The target is a hemerythrin-like metal-binding protein from Magnetofaba australis: MLDIDVIDLQHAVLFDLIELMQEGESDVEMCINTLGRYTAMHFKFEESLMRSERYVEHPQHLEMHQEFEARSVQFKQELQQAQSPEARATLLNEVLVFVRDWLIKHIDKVDRHLFSDKNLYTLPSE

The starting design is an 89-residue minibinder: GKSKKKREERKAKLKENLEELEEQLGKWKDFLKYLEEEFEEEEEDDDDDDGDDEEKREKRRPYIEKYKEAVENMKEFVEDLREFLRAKD

This is the structural model for those sequences.
């Protein structure tokens, strides 16, 4: 029997990565690229599960992912402009705060939609 | 010191979450395999291969493709995380 523990586990991994980066990663470009990659993989997983004949909550959830991606593009542009170690450290902190706050908001929305439509998640395994 | 201990505790938690993800990936792969086999068995058991059978197959195909895609995305996540943690050891 499958359940939604995978989504919760992916969220936990993202928070763990944020905490790890906050405690001592000096390679700001690596941190930003890593977070971008894991969030993209997470979004693709969620979107694949939401592909169904029912689209009621789908547009709102996709809008959240698109908002994140737009901000991620801005962060990558800001990284190209951040030339000093101080500017790069400031940018990393901004990125980590954004991703953490975004994840908290995203989890609230995902839990509300995915738990309420549990049968789309639960596979016929009995 | 303390900062180094906190960092090691976070790495350990991340490894624990990776192990749980690997277990779930296995369960999802097994279920996908079950779905794919059930799809093929229905084809073999039906001696009347007419339009009704084709309609049933088309209804189930997006369902199977949905979970096939989800498993592939989860696999990428797990494999990337495993490599990331190996590089940080």
């Amino acid at each position: 029997m499958l359940d939604i523990d995978v989504i919760d586990l992916q969220h936990a991994v993202l928070f763990d990565l944020i905490e790890l980066m906050q405690e001592g990663e000096s390679d700001v470009e690596m941190c930003i690229n890593t977070l971008g990659r894991y969030t993209a993989m997470h979004f693709k997983f969620e979107e694949s599960l939401m592909r169904s004949e029912r689209y009621v909550e789908h547009p709102q959830h996709l809008e959240m992912h698109q908002e994140f991606e737009a901000r991620s593009v801005q962060f990558k542009q800001e990284l190209q402009q951040a030339q000093s170690p101080e500017a790069r450290a400031t940018l990393l902190n901004e990125v980590l705060v954004f991703v953490r706050d975004w994840l908290i908001k995203h989890i609230d929305k995902v839990d509300r939609h995915l738990f309420s439509d549990k049968n789309l998640y639960t596979l016929p395994s009995e | 010191g303390k900062s180094k201990k906190k960092r090691e505790e976070r790495k350990a938690k991340l490894k624990e979450n990776l192990e749980e993800l690997e277990e779930q990936l296995g369960k999802w792969k097994d279920f996908l395999k079950y779905l794919e086999e059930e799809f093929e068995e229905e084809e073999e058991d039906d001696d009347d291969d007419d339009g009704d059978d084709e309609e049933k197959r088309e209804k189930r195909r997006p369902y199977i493709e949905k979970y096939k895609e989800a498993v592939e995305n989860m696999k990428e996540f797990v494999e990337d995380l495993r490599e990331f943690l190996r590089a940080k050891d």

The site is largely helical. The binder's first helix runs along target Val6, Leu9, Val13, Asp16 and Leu20, while its second covers target Tyr38, Met41, Phe45 and Leu49. All structures and outcomes here are computed, not measured, with each effect resting on how a structure prediction model scores the interface. Each mutant is compared with the parent sequence, the best design so far.

## Mutant 1

Binder Lys13 goes to Tyr, Asn17 to Phe and Trp28 to Met. Lys13 grazes target Asp16, Asn17 hydrogen-bonds to it, and Trp28 rests on target Leu2, Val6, Phe45 and Leu49. The mutant is predicted to bind far worse, with no reliable placement. Phenylalanine's side chain cannot hydrogen-bond to Asp16, which may contribute.

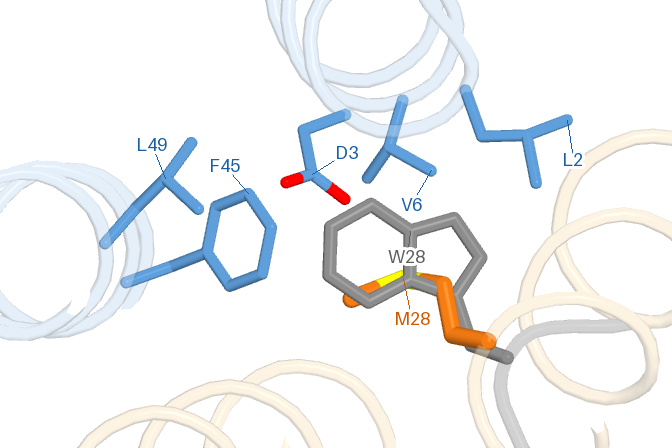
Trp28 to Met near target Leu2, Val6, Phe45 and Leu49, with the old side chain gray, the new one orange and target residues blue. These views use one predicted model apiece and draw its polar contacts as dashes; some don't hold up in repeat predictions, and the text doesn't count them.

## Mutant 2

Binder Asn17, the partner of target Asp16, changes to Tyr, and Leu21, against target Leu9, to Ala. The pair is far inferior by the score, and its position is uncertain. Tyrosine may be too long here, or alanine too small to cover Leu9.

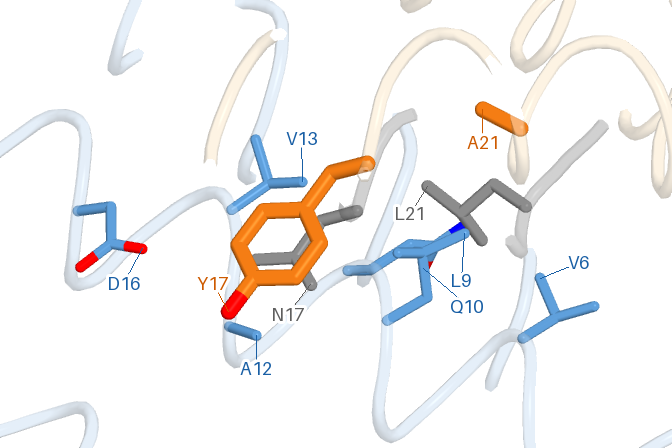
Asn17 to Tyr and Leu21 to Ala, with target Leu9, Val13 and Asp16.

## Mutant 3

The binder takes Arg10 to Asn and Phe31 to Met. Arg10 forms salt bridges with target Glu19 and Glu23; Phe31 touches target Leu2, Leu123 and Pro124. The combination is computed to be unfavorable. Asn10 hydrogen-bonds to Glu23, and Met31 keeps only Leu2. Losing a positive charge beside this acidic patch is a plausible cost.

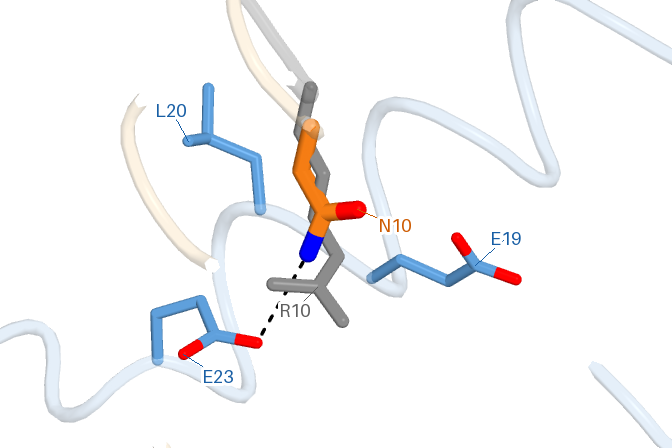
Arg10 to Asn beside target Glu19, Leu20 and Glu23.

## Mutant 4

Binder Lys27, with no lasting target contact, becomes Ile, and Leu81, nestled against target Val13 and Tyr38, becomes Tyr. Together they are predicted to be very harmful. No dependable complex emerges, perhaps because tyrosine overfills the space leucine occupies.

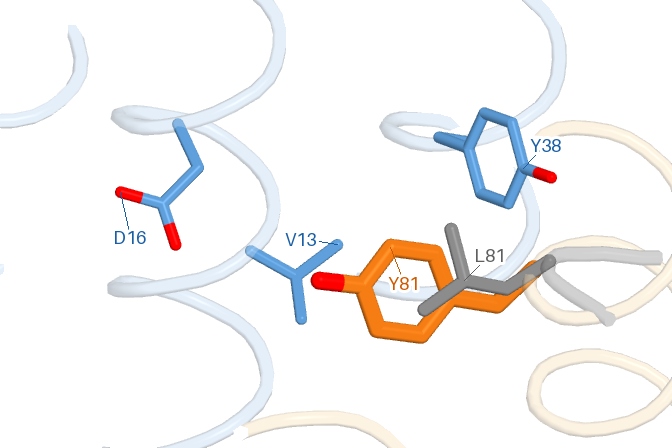
Leu81 to Tyr, laid onto the parent's pose, near target Val13, Asp16 and Tyr38.

## Mutant 5

Binder Ser3, in a loop with no regular target contact, goes to Asn, and Leu81 leaves target Val13 and Tyr38 to become Phe. Predicted binding is much worse, again without a settled arrangement. Both mutants with a six-membered ring at 81 fare badly, suggesting limited room.

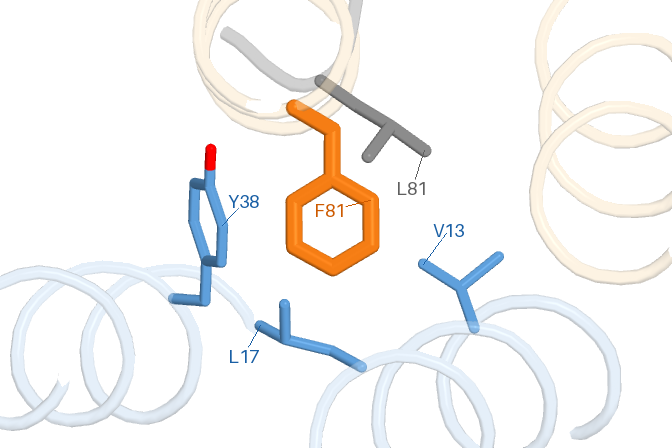
Leu81 to Phe among target Val13, Leu17 and Tyr38.

## Mutant 6

The mutations are Leu21 to Asp and Glu69 to Leu. Binder Leu21 covers target Leu9, while Glu69 touches target Ser48 and pairs with Arg51. By the score, this mutant is greatly inferior, and it cannot be placed reliably. As with Ala21, losing leucine's nonpolar surface may matter, though the salt bridge partner goes too.

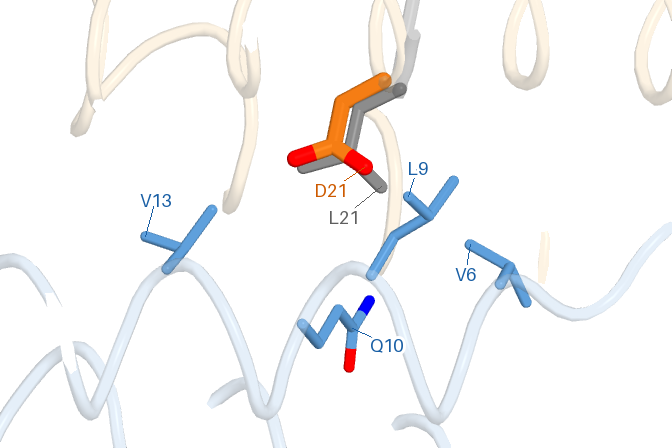
Leu21 to Asp near target Val6, Leu9, Gln10 and Val13.

## Mutant 7

Binder Leu14 changes to Ser, Tyr34 to Ala and Tyr67 to His. Leu14 lies on target Val13, Asp16 and Leu17; Tyr34 has no consistent contact; Tyr67 touches target Leu123 and hydrogen-bonds to the Leu120 backbone. The set is computed to be strongly unfavorable, leaving the pose unresolved. Small, polar serine may leave a hydrophobic patch uncovered.

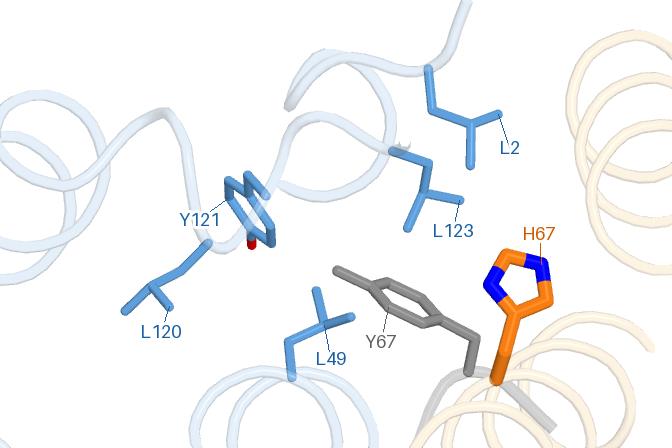
Tyr67 to His, laid onto the parent's pose, near target Leu49, Leu120 and Leu123.

## Mutant 8

Binder Leu14 goes to Arg, Tyr63 to Ile and Tyr67 to Phe. Leu14 and Tyr67 have the contacts just described, and Tyr63 brushes target Thr122. This mutant is predicted to bind far worse, with no trustworthy pose. Like the previous one, it makes position 14 polar and removes the hydroxyl at 67, so either could be responsible.

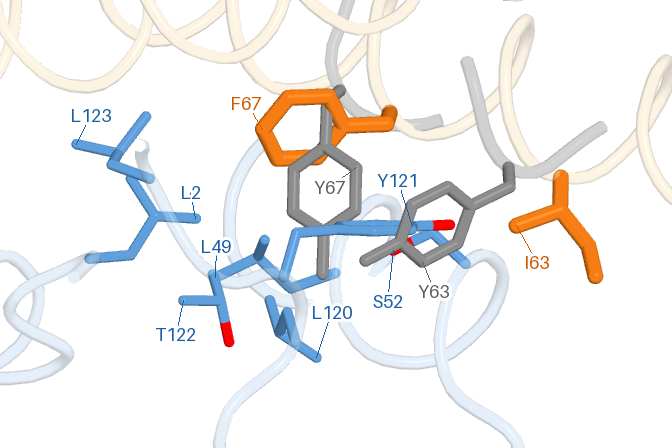
Tyr67 to Phe and Tyr63 to Ile, near target Leu120, Thr122 and Leu123.

## Mutant 9

Binder Ala70, against target Phe45, becomes Gln, and Phe84, spanning target Leu17, Leu20 and Thr34, becomes Val. The prediction is that these are very harmful, and the placement is unreliable. Glutamine may crowd a close approach, while valine may fall short of the leucines.

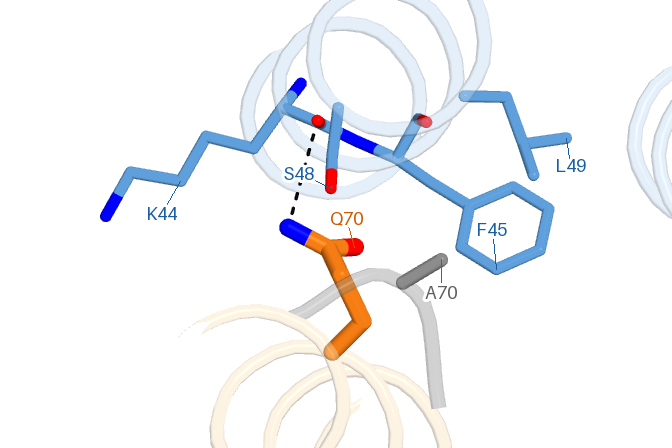
Ala70 to Gln beside target Lys44, Phe45, Ser48 and Leu49.

## Mutant 10

The binder takes Glu20 to Leu, Lys27 to Glu and Asn73 to Ser. Glu20 touches target Leu9, Lys27 has no regular partner, and Asn73 meets target Phe45 and hydrogen-bonds to the Lys44 backbone. The result is inferior by the score. Leu20 keeps Leu9, Glu27 stays unengaged, and Ser73 bonds to the target's Met41 backbone instead. These modest shifts do not clearly explain the decline.

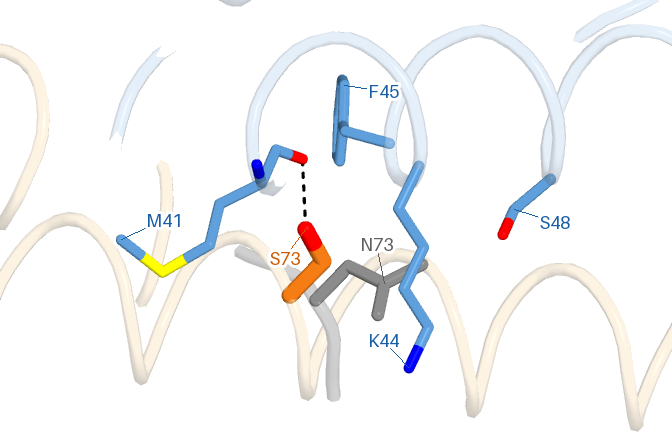
Asn73 to Ser with target Met41, Lys44, Phe45 and Ser48.

## Mutant 11

Binder Met74, lying on target Val6 and Phe45, goes to Thr, and Glu76, on target Met41, to Gly. Binding is predicted to be worse. Thr74 trades its hydrophobic contacts for a hydrogen bond to target Gln10, and Gly76 hardly reaches Met41. Lost packing probably outweighs the new bond, and glycine may also loosen the helix.

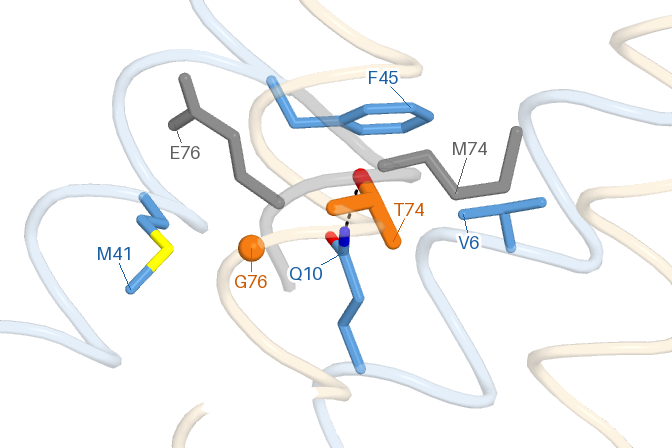
Met74 to Thr and Glu76 to Gly, with target Val6, Gln10, Met41 and Phe45.

## Mutant 12

The mutations are Trp28 to Gln and Phe31 to Tyr. Both old binder rings touch target Leu2, with Trp28 also covering Val6, Phe45 and Leu49, and Phe31 reaching Leu123 and Pro124. The pair is predicted to be harmless, scoring about level, and the parent sequence stays. Gln28 keeps Val6 and hydrogen-bonds to target Asp3, while Tyr31 has no persistent contact. The new bond may offset lost packing; the large ring at 28 appears dispensable.

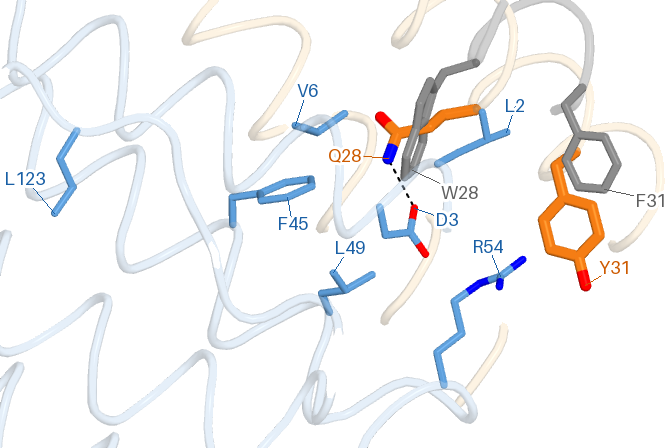
Trp28 to Gln and Phe31 to Tyr, near target Leu2, Asp3, Val6 and Phe45.

## Mutant 13

Binder Lys13, grazing target Asp16, becomes Val, and Leu81, against target Val13 and Tyr38, becomes His. The mutant is predicted to bind better and becomes the parent sequence, with both mutations kept. Val13 still only grazes Asp16, while His81 sits against Tyr38 and hydrogen-bonds to it. Binder Glu76 also gains a salt bridge with target Lys44. Histidine's smaller, polar ring may fit where Phe and Tyr do not, although its effect is not isolated.

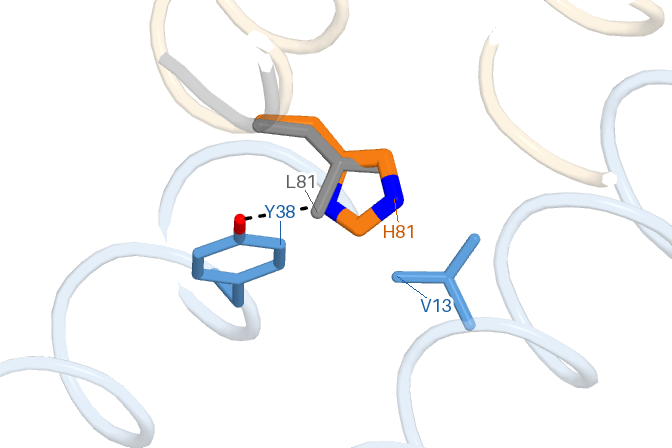
Leu81 to His beside target Val13 and Tyr38.

## Mutant 14

Binder Asn17 goes to His, Trp28 to Gln and Asp80 to Met. Asn17 touches target Val13 and bonds to Asp16, Trp28 covers its hydrophobic patch, and Asp80 touches target Met41 and pairs with Arg37. This mutant is superior by the score, so all three mutations enter the parent sequence.

His17 keeps the Asp16 hydrogen bond and adds contact with target Ala12, apparently suiting a spot where Phe and Tyr accompany steep declines. Gln28 touches target Leu2 and Val6 and again bonds to Asp3. Met80 gives up the salt bridge but lies along target Arg37, Tyr38 and Met41. Broader packing with polar bonds retained may explain the gain, but no single mutation can take the credit.

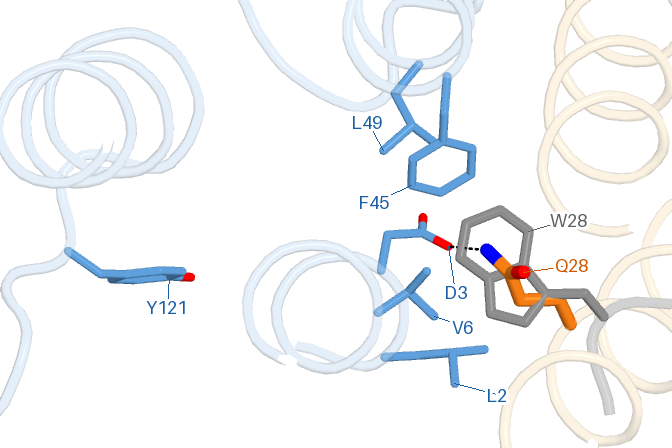
Trp28 to Gln with target Leu2, Asp3, Val6, Phe45 and Leu49.

## Mutant 15

Binder Gln24, on target Val6, changes to Leu, and Lys59, without a lasting contact, to Tyr. The computed effect is about neutral, and neither is kept. Leu24 spreads over target Asp5, Val6 and Leu9, and Tyr59 reaches target Tyr121, while binder Tyr67 loses its packing on target Asp3. Added contact need not improve the prediction.

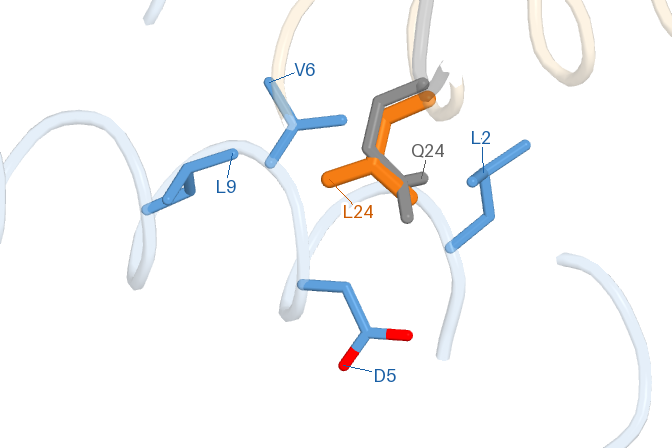
Gln24 to Leu near target Leu2, Asp5, Val6 and Leu9.

## Mutant 16

The binder takes Lys6 to Leu, Lys59 to Tyr and Phe77 to Trp. Lys6 touches target Glu23, Lys59 is unengaged, and Phe77 sits among target Gln10, Val13, Tyr38, Met41 and His42. The set is computed to be unfavorable. Leu6 scarcely reaches Glu23, Tyr59 finds no stable partner, and Trp77 loses His42. The larger ring may seat less well, or the lost charge near Glu23 may matter.

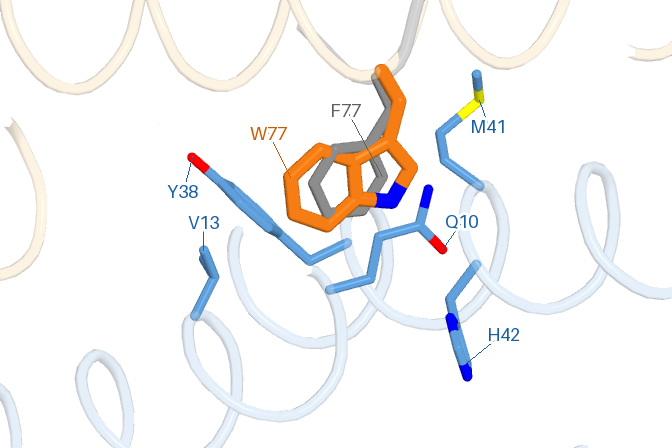
Phe77 to Trp among target Gln10, Val13, Tyr38, Met41 and His42.

## What the predictions favor

The best design is mutant 14: GKSKKKREERKAVLKEHLEELEEQLGKQKDFLKYLEEEFEEEEEDDDDDDGDDEEKREKRRPYIEKYKEAVENMKEFVEMHREFLRAKD

It carries Lys13 to Val, Asn17 to His, Trp28 to Gln, Asp80 to Met and Leu81 to His. It is predicted to bind far better than the start, with a confidently modelled interface.

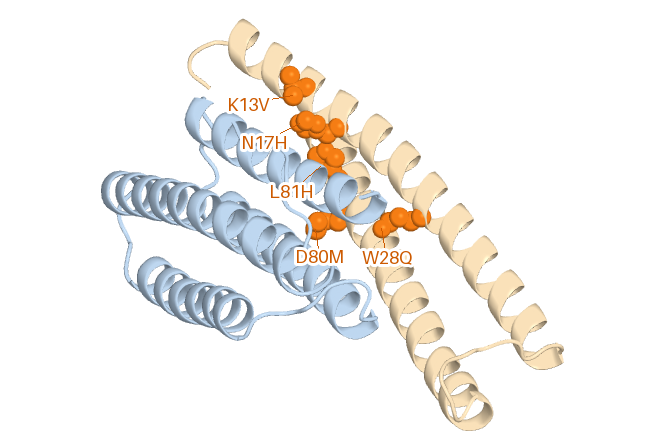
The final complex, with the target pale blue, the binder pale orange and the changed side chains as orange spheres.

Because mutations always come in groups, each preference is an inference. The predictions favor a hydrophobic core on the binder: Leu14 against target Leu17 and Leu20, Leu21 on Leu9, Met74 on Val6 and Phe45, and Phe77, Met80 and Phe84 around Tyr38. Position 70 appears to need a small side chain.

Around that core, they favor well-sized polar partners: binder Arg10 for target Asp16 and Glu23, His17 for Asp16, Gln28 and Tyr67 for Asp3, and His81 for Tyr38. They disfavor Phe or Tyr at 17 and 81, small or polar replacements at 14, 21, 74 and 84, extra bulk at 70 and 77, and removing positive charge beside the target's acidic patch.